The target was a glutaredoxin domain-containing protein from the Microgenomates group.

Target sequence: MVTIYQGEWCPYCKHVRDWIAENLNDIPLVFISVPHDRSERIKLKEISGQVFVPTLIDEETKTIIPDDDDKIIEYLSKKFRDKSPESRDKEFKEGDSRSIT

Starting antibody Fv, numbered sequentially along its heavy (H:) and light (L:) chains: VH: DVQLQESGPSLVKPSQTLSLTCSVTGDSISTGEWSWIRKFPGNRLEYMGYVDEGDNTDYNPSLKSRISITRDTSKNQYYLDLNSVTTEDTATYYCANLHRGYWGQGTLVTVSA VL: DIVLTQSPATLSVTPGNSVSLSCRASQSVSSLLHWYQQKSHESPRLLIKFASTRLSGIPSRFSGSGSGTDFTLSINSVETEDFGMYFCQQRVSELYTFGGGTKLEIK

Computed backbone of the complex, before any changes:
Amino acid sequence: MVTIYQGEWCPYCKHVRDWIAENLNDIPLVFISVPHDRSERIKLKEISGQVFVPTLIDEETKTIIPDDDDKIIEYLSKKFRDKSPESRDKEFKEGDSRSIT
Amino acid sequence: DVQLQESGPSLVKPSQTLSLTCSVTGDSISTGEWSWIRKFPGNRLEYMGYVDEGDNTDYNPSLKSRISITRDTSKNQYYLDLNSVTTEDTATYYCANLHRGYWGQGTLVTVSA
Amino acid sequence: DIVLTQSPATLSVTPGNSVSLSCRASQSVSSLLHWYQQKSHESPRLLIKFASTRLSGIPSRFSGSGSGTDFTLSINSVETEDFGMYFCQQRVSELYTFGGGTKLEIK
């Protein structure tokens, strides 16, 4: 499961959300909104050791990408758009992007 | 390309207010976190604080009683005001966006009678 | 507050040789440590984010490693353009701190 800590006001978080909307389809991602006050981001600090957003956590690979929208996008692109032909073709849908699992 | 440029006086008398301007081109300051950092003689760097898109500020506690960071989005500029300066405030002052790694060229401010 | 101690204070090197610069934190910063270069008469330049992630446009001879309290910036085959100051910076808390710097100079 991939989780992205983010804020609706944050332009770097918006960059990640916009990229996901344009490039990924039918991928279950969890978005967690953080408080605007950084001192109140207790869970984010506990999990990632820092308080900045966007922060990606992938529990399957034990990956944490703190505070780097470009790196998060690169990671999501490799994980969900880079294909294994077999894993991307499990369920055929006309018009479905096979780069999305 | 994004450029940050500091401007202001190079000499300030003790007890006066040091006022600097950061002019930003190539990106808008209406969003993001915009900081001031200073480098003392002897190469010590000190983070001073930031202003962000909600006009939220957070300041180094050692400066909190003397510092103000503000912005004018219509000019795409943000500002440092440091009150009651002493000779210990002599430093090179930088504006920066630390999230993106953007820094100005720095401006030396000398505090001297 | 988190103190970052850089060593050595000065490192003299002949171009073409490789060097390692150390940054030690007074308490764990996980991987949330950044490396900056500042050449003479220039602004600081971010080289490495999050201990090991090289920024776009930074030469591949620069690399970072470490986590927790001990961090290293390595420069393989130093070039004459690499001389200057190198700073580490932590971003664990909202009060950012910088190391005292390492001066890289020509031997």

All structures and binding effects described here were computed, not measured.

## Mutant 1

H:Gly32→Ser/H:His99→Ile/L:Tyr96→Val was predicted to weaken binding relative to the starting design. Originally, H:His99 in CDR-H3 rested against target Tyr12, L:Tyr96 in CDR-L3 met target Phe52, and H:Gly32 in CDR-H1 grazed target Pro11 and Tyr12. The mutant could not be placed reliably. Branched aliphatic side chains may have substituted poorly for rings facing aromatic partners, although no substitution was tested alone.

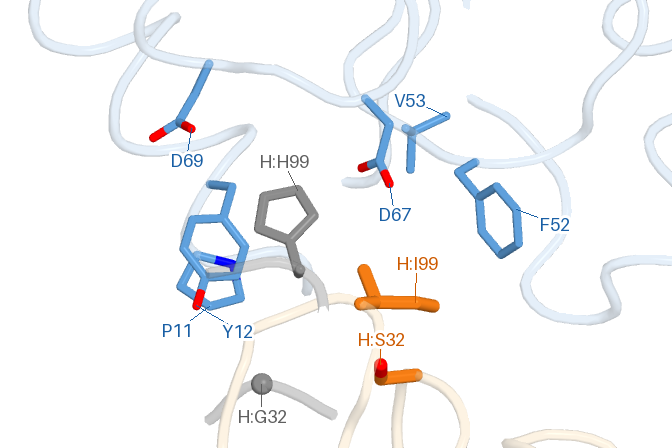
H:His99→Ile and H:Gly32→Ser near target Pro11 and Tyr12, with old side chains gray, new ones orange and target residues blue. Throughout, dashed lines are the polar contacts of just the one model drawn; the description keeps to bonds found in a majority of the models.

## Mutant 2

H:Arg100→Ser/L:Lys49→Thr/L:Phe50→Tyr was inferior by the score. H:Arg100 in CDR-H3 had contacted target Tyr12 and formed a salt bridge with Asp69, while framework residue L:Lys49 paired with target Asp68. L:Phe50 in CDR-L2 had covered target Pro66, Asp67 and Asp68. No dependable pose emerged, but removing positive charge opposite this acidic stretch was a plausible cause.

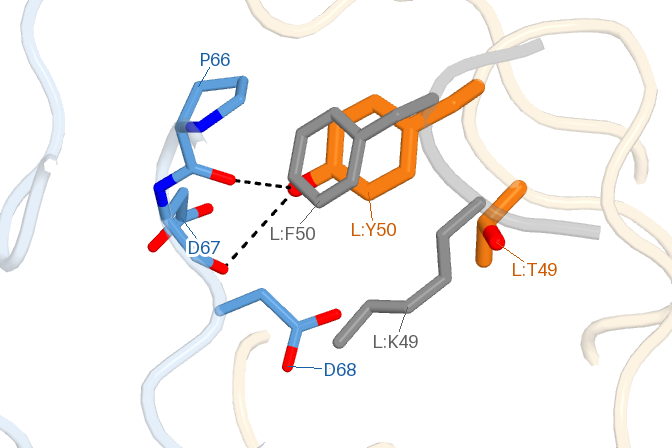
L:Phe50→Tyr and L:Lys49→Thr beside target Pro66, Asp67 and Asp68.

## Mutant 3

By the model, H:Arg100→Asp/L:Leu32→Phe/L:Phe50→Leu was less likely to bind. It reversed the charge facing target Asp69, enlarged the CDR-L1 side chain on target Gln50 and Pro66, and removed the ring covering target Pro66 through Asp68. Charge repulsion may have contributed, though the new arrangement was uncertain and the effects were inseparable.

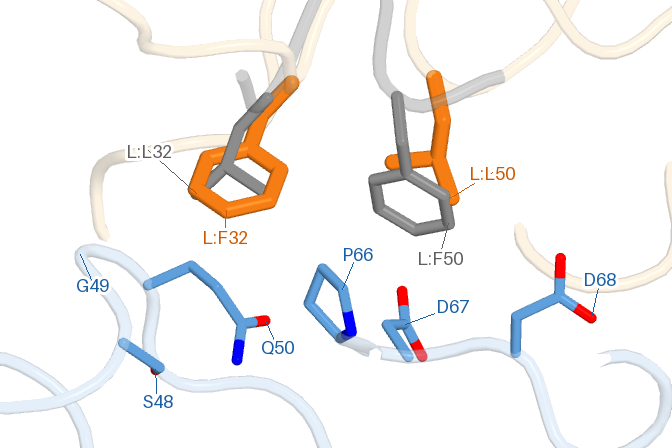
L:Leu32→Phe and L:Phe50→Leu with target Gln50, Pro66, Asp67 and Asp68.

## Mutant 4

H:Glu53→Arg in CDR-H2 was predicted to be harmful. The glutamate had only brushed target Trp9, Cys10 and Pro11, and the mutant lacked a trustworthy pose. Such light contact did not explain the loss, although arginine's greater length or opposite charge may have mattered.

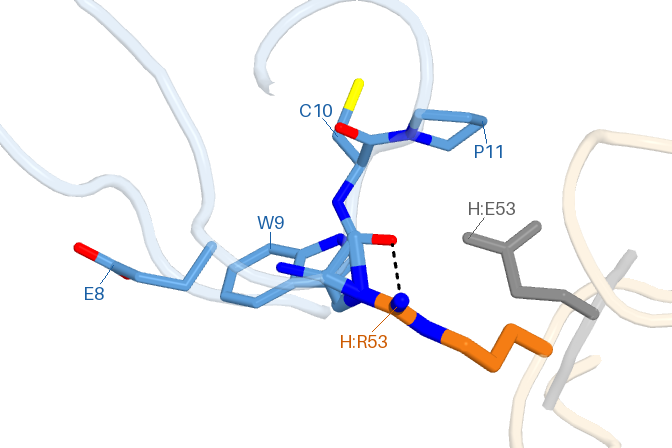
H:Glu53→Arg near target Trp9, Cys10 and Pro11.

## Mutant 5

L:Leu32→Phe alone was predicted to be harmless but brought no advantage, so the starting design remained the running best. The ring kept leucine's contacts with target Gln50 and Pro66 and also reached Ser48 and Gly49. This position apparently tolerated either hydrophobic side chain, which pointed to the other substitutions as the likelier problem in mutant 3.

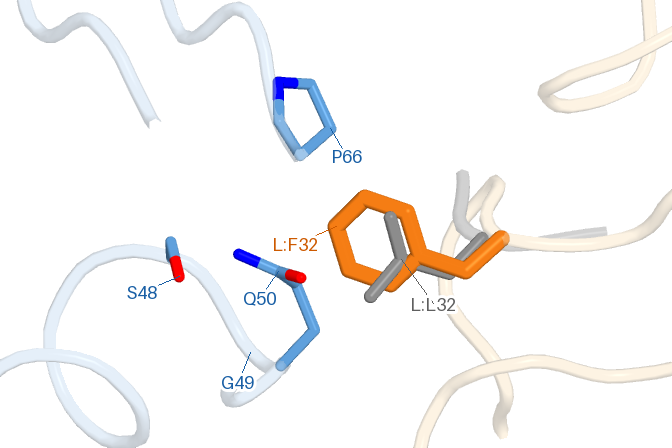
L:Leu32→Phe beside target Ser48, Gly49, Gln50 and Pro66.

## Mutant 6

L:Ser30→Gly/L:Tyr96→Phe was superior by the score and became the running best. Neither serine nor glycine at that CDR-L1 position engaged the target consistently, and L:Phe96 preserved the ring contact with target Phe52 without the hydroxyl. Elsewhere, L:Val92 gained a backbone-to-backbone hydrogen bond with target Val51, while H:Thr31 lost contact with target Pro11. The loops may have settled differently, but neither substitution could be credited individually.

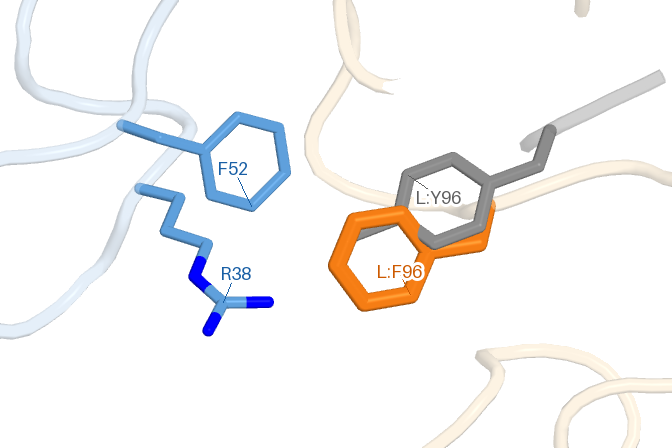
L:Tyr96→Phe with target Arg38 and Phe52.

## Mutant 7

H:His99→Arg was predicted to weaken binding. In the running best, the histidine lay against target Tyr12 and hydrogen-bonded to Asp69. Arginine might seem suited to a neighboring aspartate, yet it gave no reliable pose. The site may have needed a compact polar ring more than extra positive charge, a reading also consistent with mutant 1.

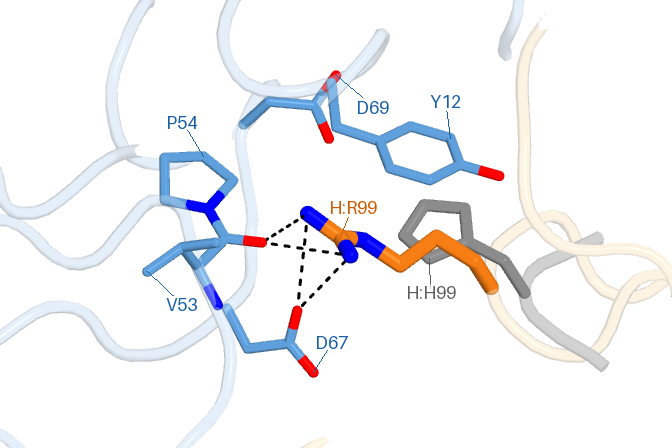
H:His99→Arg among target Tyr12, Asp67 and Asp69.

## Mutant 8

With H:Glu53→Gln, the design was inferior by the score. Glutamine retained the approximate size of the glutamate bordering target Trp9, Cys10 and Pro11, but its contacts could not be established. Since arginine had also fared poorly, the negative charge probably mattered, although the sparse contacts did not show why.

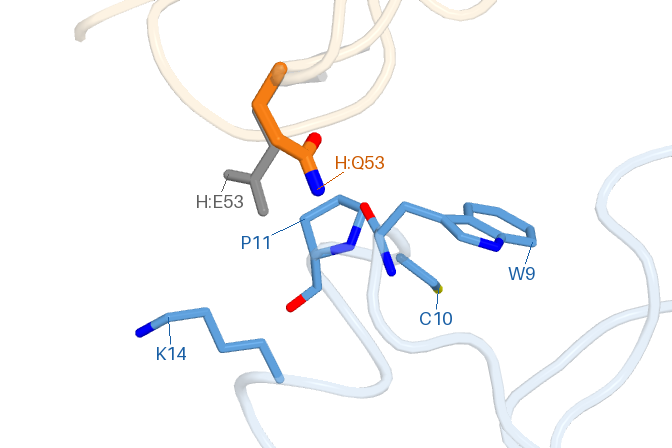
H:Glu53→Gln, overlaid on the earlier design's pose, near target Trp9, Cys10, Pro11 and Lys14.

## Mutant 9

L:Phe50→Asn left the antibody less likely to bind, by the model. The phenylalanine had leaned on target Asp68 in the running best, and the mutant's placement was unresolved. A small amide presumably could not replace the broad ring surface against this loop, which leucine in mutant 3 had also lacked.

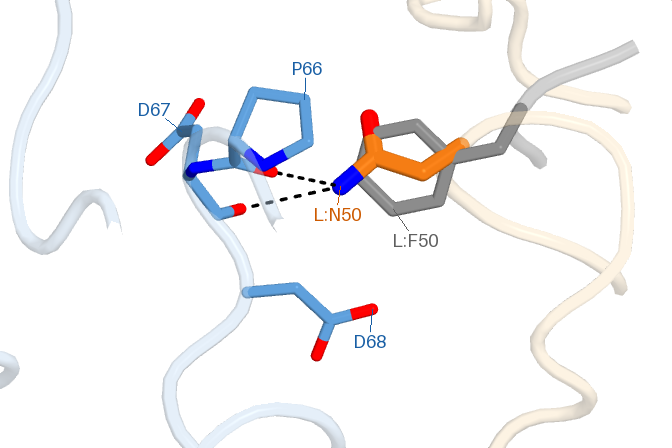
L:Phe50→Asn next to target Pro66, Asp67 and Asp68.

## Mutant 10

The combination H:Glu33→Leu/H:Tyr50→Asn/H:Asp58→Thr was predicted to be harmful. The original residues surrounded target Arg38: H:Glu33 in CDR-H1 formed a salt bridge with it, while in CDR-H2 H:Tyr50 pressed against it and H:Asp58 lay just within reach. No credible pose remained. Stripping both negative charge and an aromatic surface from around the arginine was the likely cause.

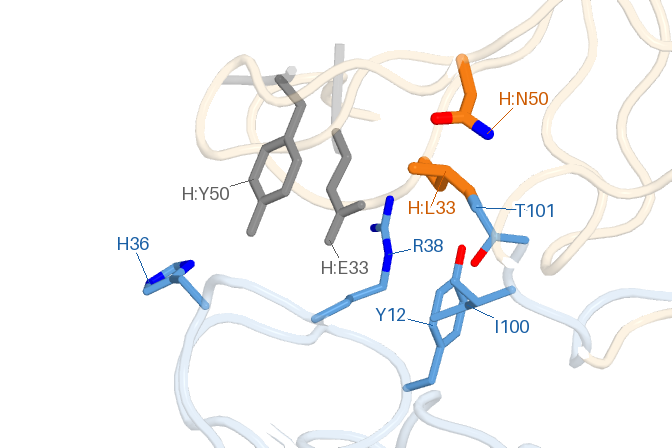
H:Glu33→Leu and H:Tyr50→Asn with target Tyr12, His36 and Arg38.

## Mutant 11

H:Gly32→Asp/L:Gly30→Gln/L:Val92→Leu was predicted to strengthen binding greatly and was carried forward. Where glycine had scarcely reached the target, H:Asp32 lay against target Pro11 and Tyr12 and hydrogen-bonded to the latter. L:Gln30 added a hydrogen bond to the backbone of target Ser48. In CDR-L3, however, L:Leu92 gave up valine's contact with target Gln50 and its backbone bond to Val51, only skimming that loop.

The pose also shifted. L:Lys49 gained a salt bridge with target Asp70, and L:Glu94 reached target Val51. H:Tyr50 and H:Asn56 lost their packing against target Arg38 and His36, respectively, and H:His99 lost its hydrogen bond to target Asp69. The new polar interactions may have outweighed these losses, but individual contributions were unknown.

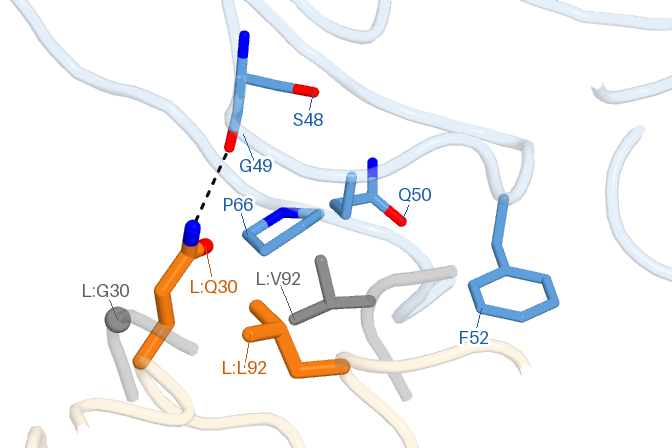
L:Val92→Leu and L:Gly30→Gln along target Ser48, Gly49, Gln50 and Phe52.

## Mutant 12

L:Leu33→Phe in CDR-L1 was predicted to be helpful and was retained. Neither side chain made lasting contact with the target, but neighboring L:Leu32 now touched target Asp67. The larger residue may have acted indirectly, by adjusting how the loop was supported.

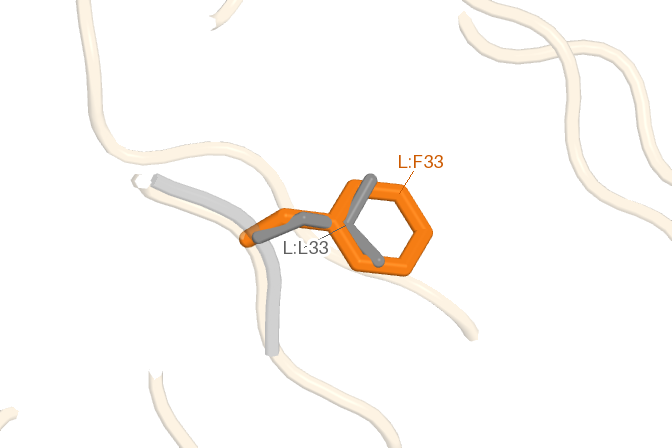
L:Leu33→Phe, with no target residue near enough to be drawn.

## Mutant 13

By the score, L:Glu94→Val/L:Phe96→Tyr was inferior to the running best. L:Glu94 in CDR-L3 had contacted target Val51 and formed a salt bridge with Arg38, whereas valine found no stable partner. L:Tyr96 still met target Phe52. A hydrogen bond from H:Asn56 to target His36 also disappeared, as did the contact of L:Leu32 with target Asp67. The lost salt bridge offered the simplest explanation, though restoring tyrosine also undid part of mutant 6.

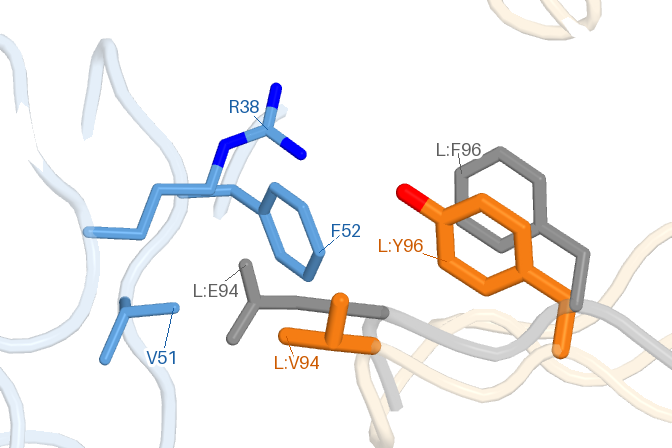
L:Glu94→Val and L:Phe96→Tyr near target Arg38, Val51 and Phe52.

## Mutant 14

L:Ser31→Asn in CDR-L1 left predicted binding essentially unchanged and was not kept. Serine had no persistent contact, and asparagine only grazed target Pro66 and Lys71. L:Leu32 lost its contact with target Asp67 at no evident cost, suggesting that this interaction was not decisive.

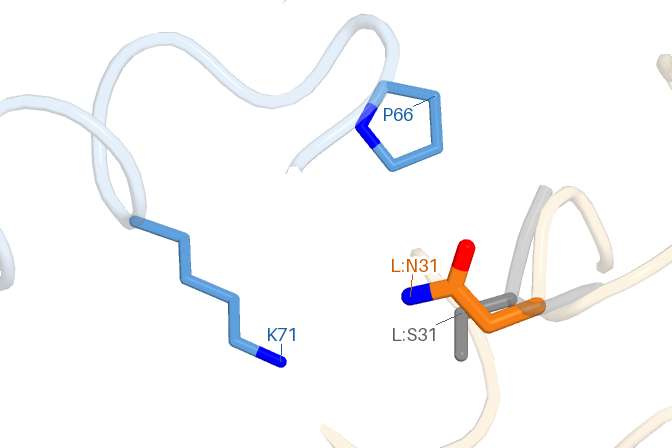
L:Ser31→Asn beside target Pro66 and Lys71.

## Mutant 15

L:Phe50→Tyr made the design more likely to bind, by the model, and entered the running best. The ring stayed against target Asp67 and Asp68 and gained hydrogen bonds to the backbone and side chain of Asp67. The hydroxyl apparently added polar complementarity without sacrificing packing. This suggested that mutant 2 had suffered from its lost positive charges, although the background differed.

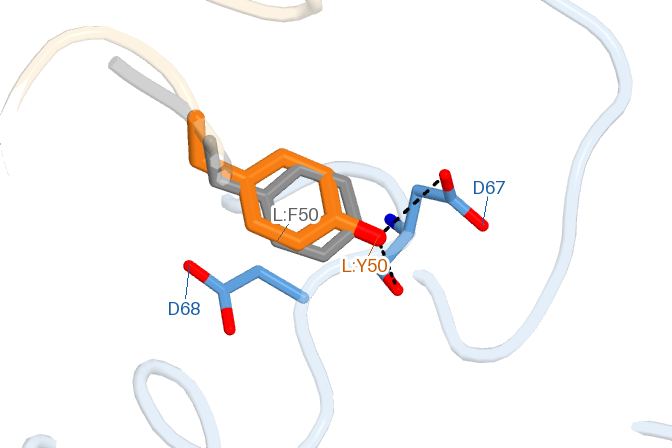
L:Phe50→Tyr with target Asp67 and Asp68.

## Final design and interface preferences

Mutant 15 was the overall best, far superior to the starting design by the score. It carried H:Gly32→Asp/L:Ser30→Gln/L:Leu33→Phe/L:Phe50→Tyr/L:Val92→Leu/L:Tyr96→Phe, and its interface was predicted with confidence.

Final sequence: VH: DVQLQESGPSLVKPSQTLSLTCSVTGDSISTDEWSWIRKFPGNRLEYMGYVDEGDNTDYNPSLKSRISITRDTSKNQYYLDLNSVTTEDTATYYCANLHRGYWGQGTLVTVSA VL: DIVLTQSPATLSVTPGNSVSLSCRASQSVQSLFHWYQQKSHESPRLLIKYASTRLSGIPSRFSGSGSGTDFTLSINSVETEDFGMYFCQQRLSELFTFGGGTKLEIK

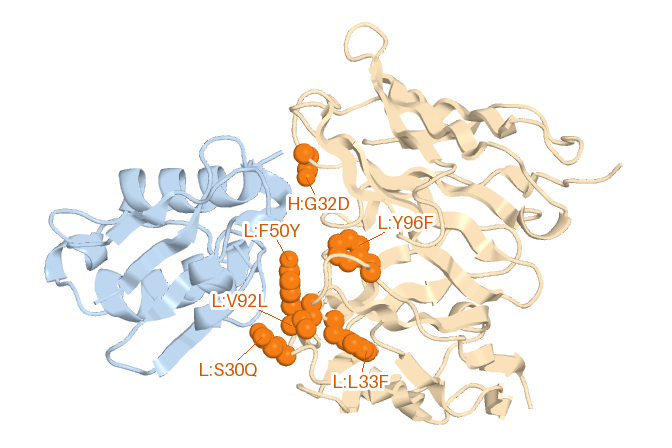
The whole final complex, with the target pale blue, the binder pale orange and side chains differing from the start as orange spheres.

The predictions favored complementary charges: H:Glu33 and L:Glu94 around target Arg38, and L:Arg91 and L:Lys49 opposite target Asp67 and Asp70. They also favored rings, with H:His99 on target Tyr12 alongside H:Arg100, L:Phe96 on target Phe52, and a hydrogen-bonding L:Tyr50 on the acidic loop. Polar side chains completed the interface, as H:Asp32 bonded to target Tyr12, L:Gln30 to the target Ser48 backbone, H:Asn56 to target His36, and H:Glu53 to target Trp9 and His36. Leucine or phenylalanine served at L:32, while phenylalanine was preferred at L:33.

The predictions argued against replacing H:Glu53 with glutamine or arginine, H:His99 with arginine, or the ring at L:50 with a smaller side chain. Less certainly, because the evidence came from combined substitutions, they disfavored removing the ring at L:96, the acids around target Arg38, or the basic residues facing the target's acidic stretch.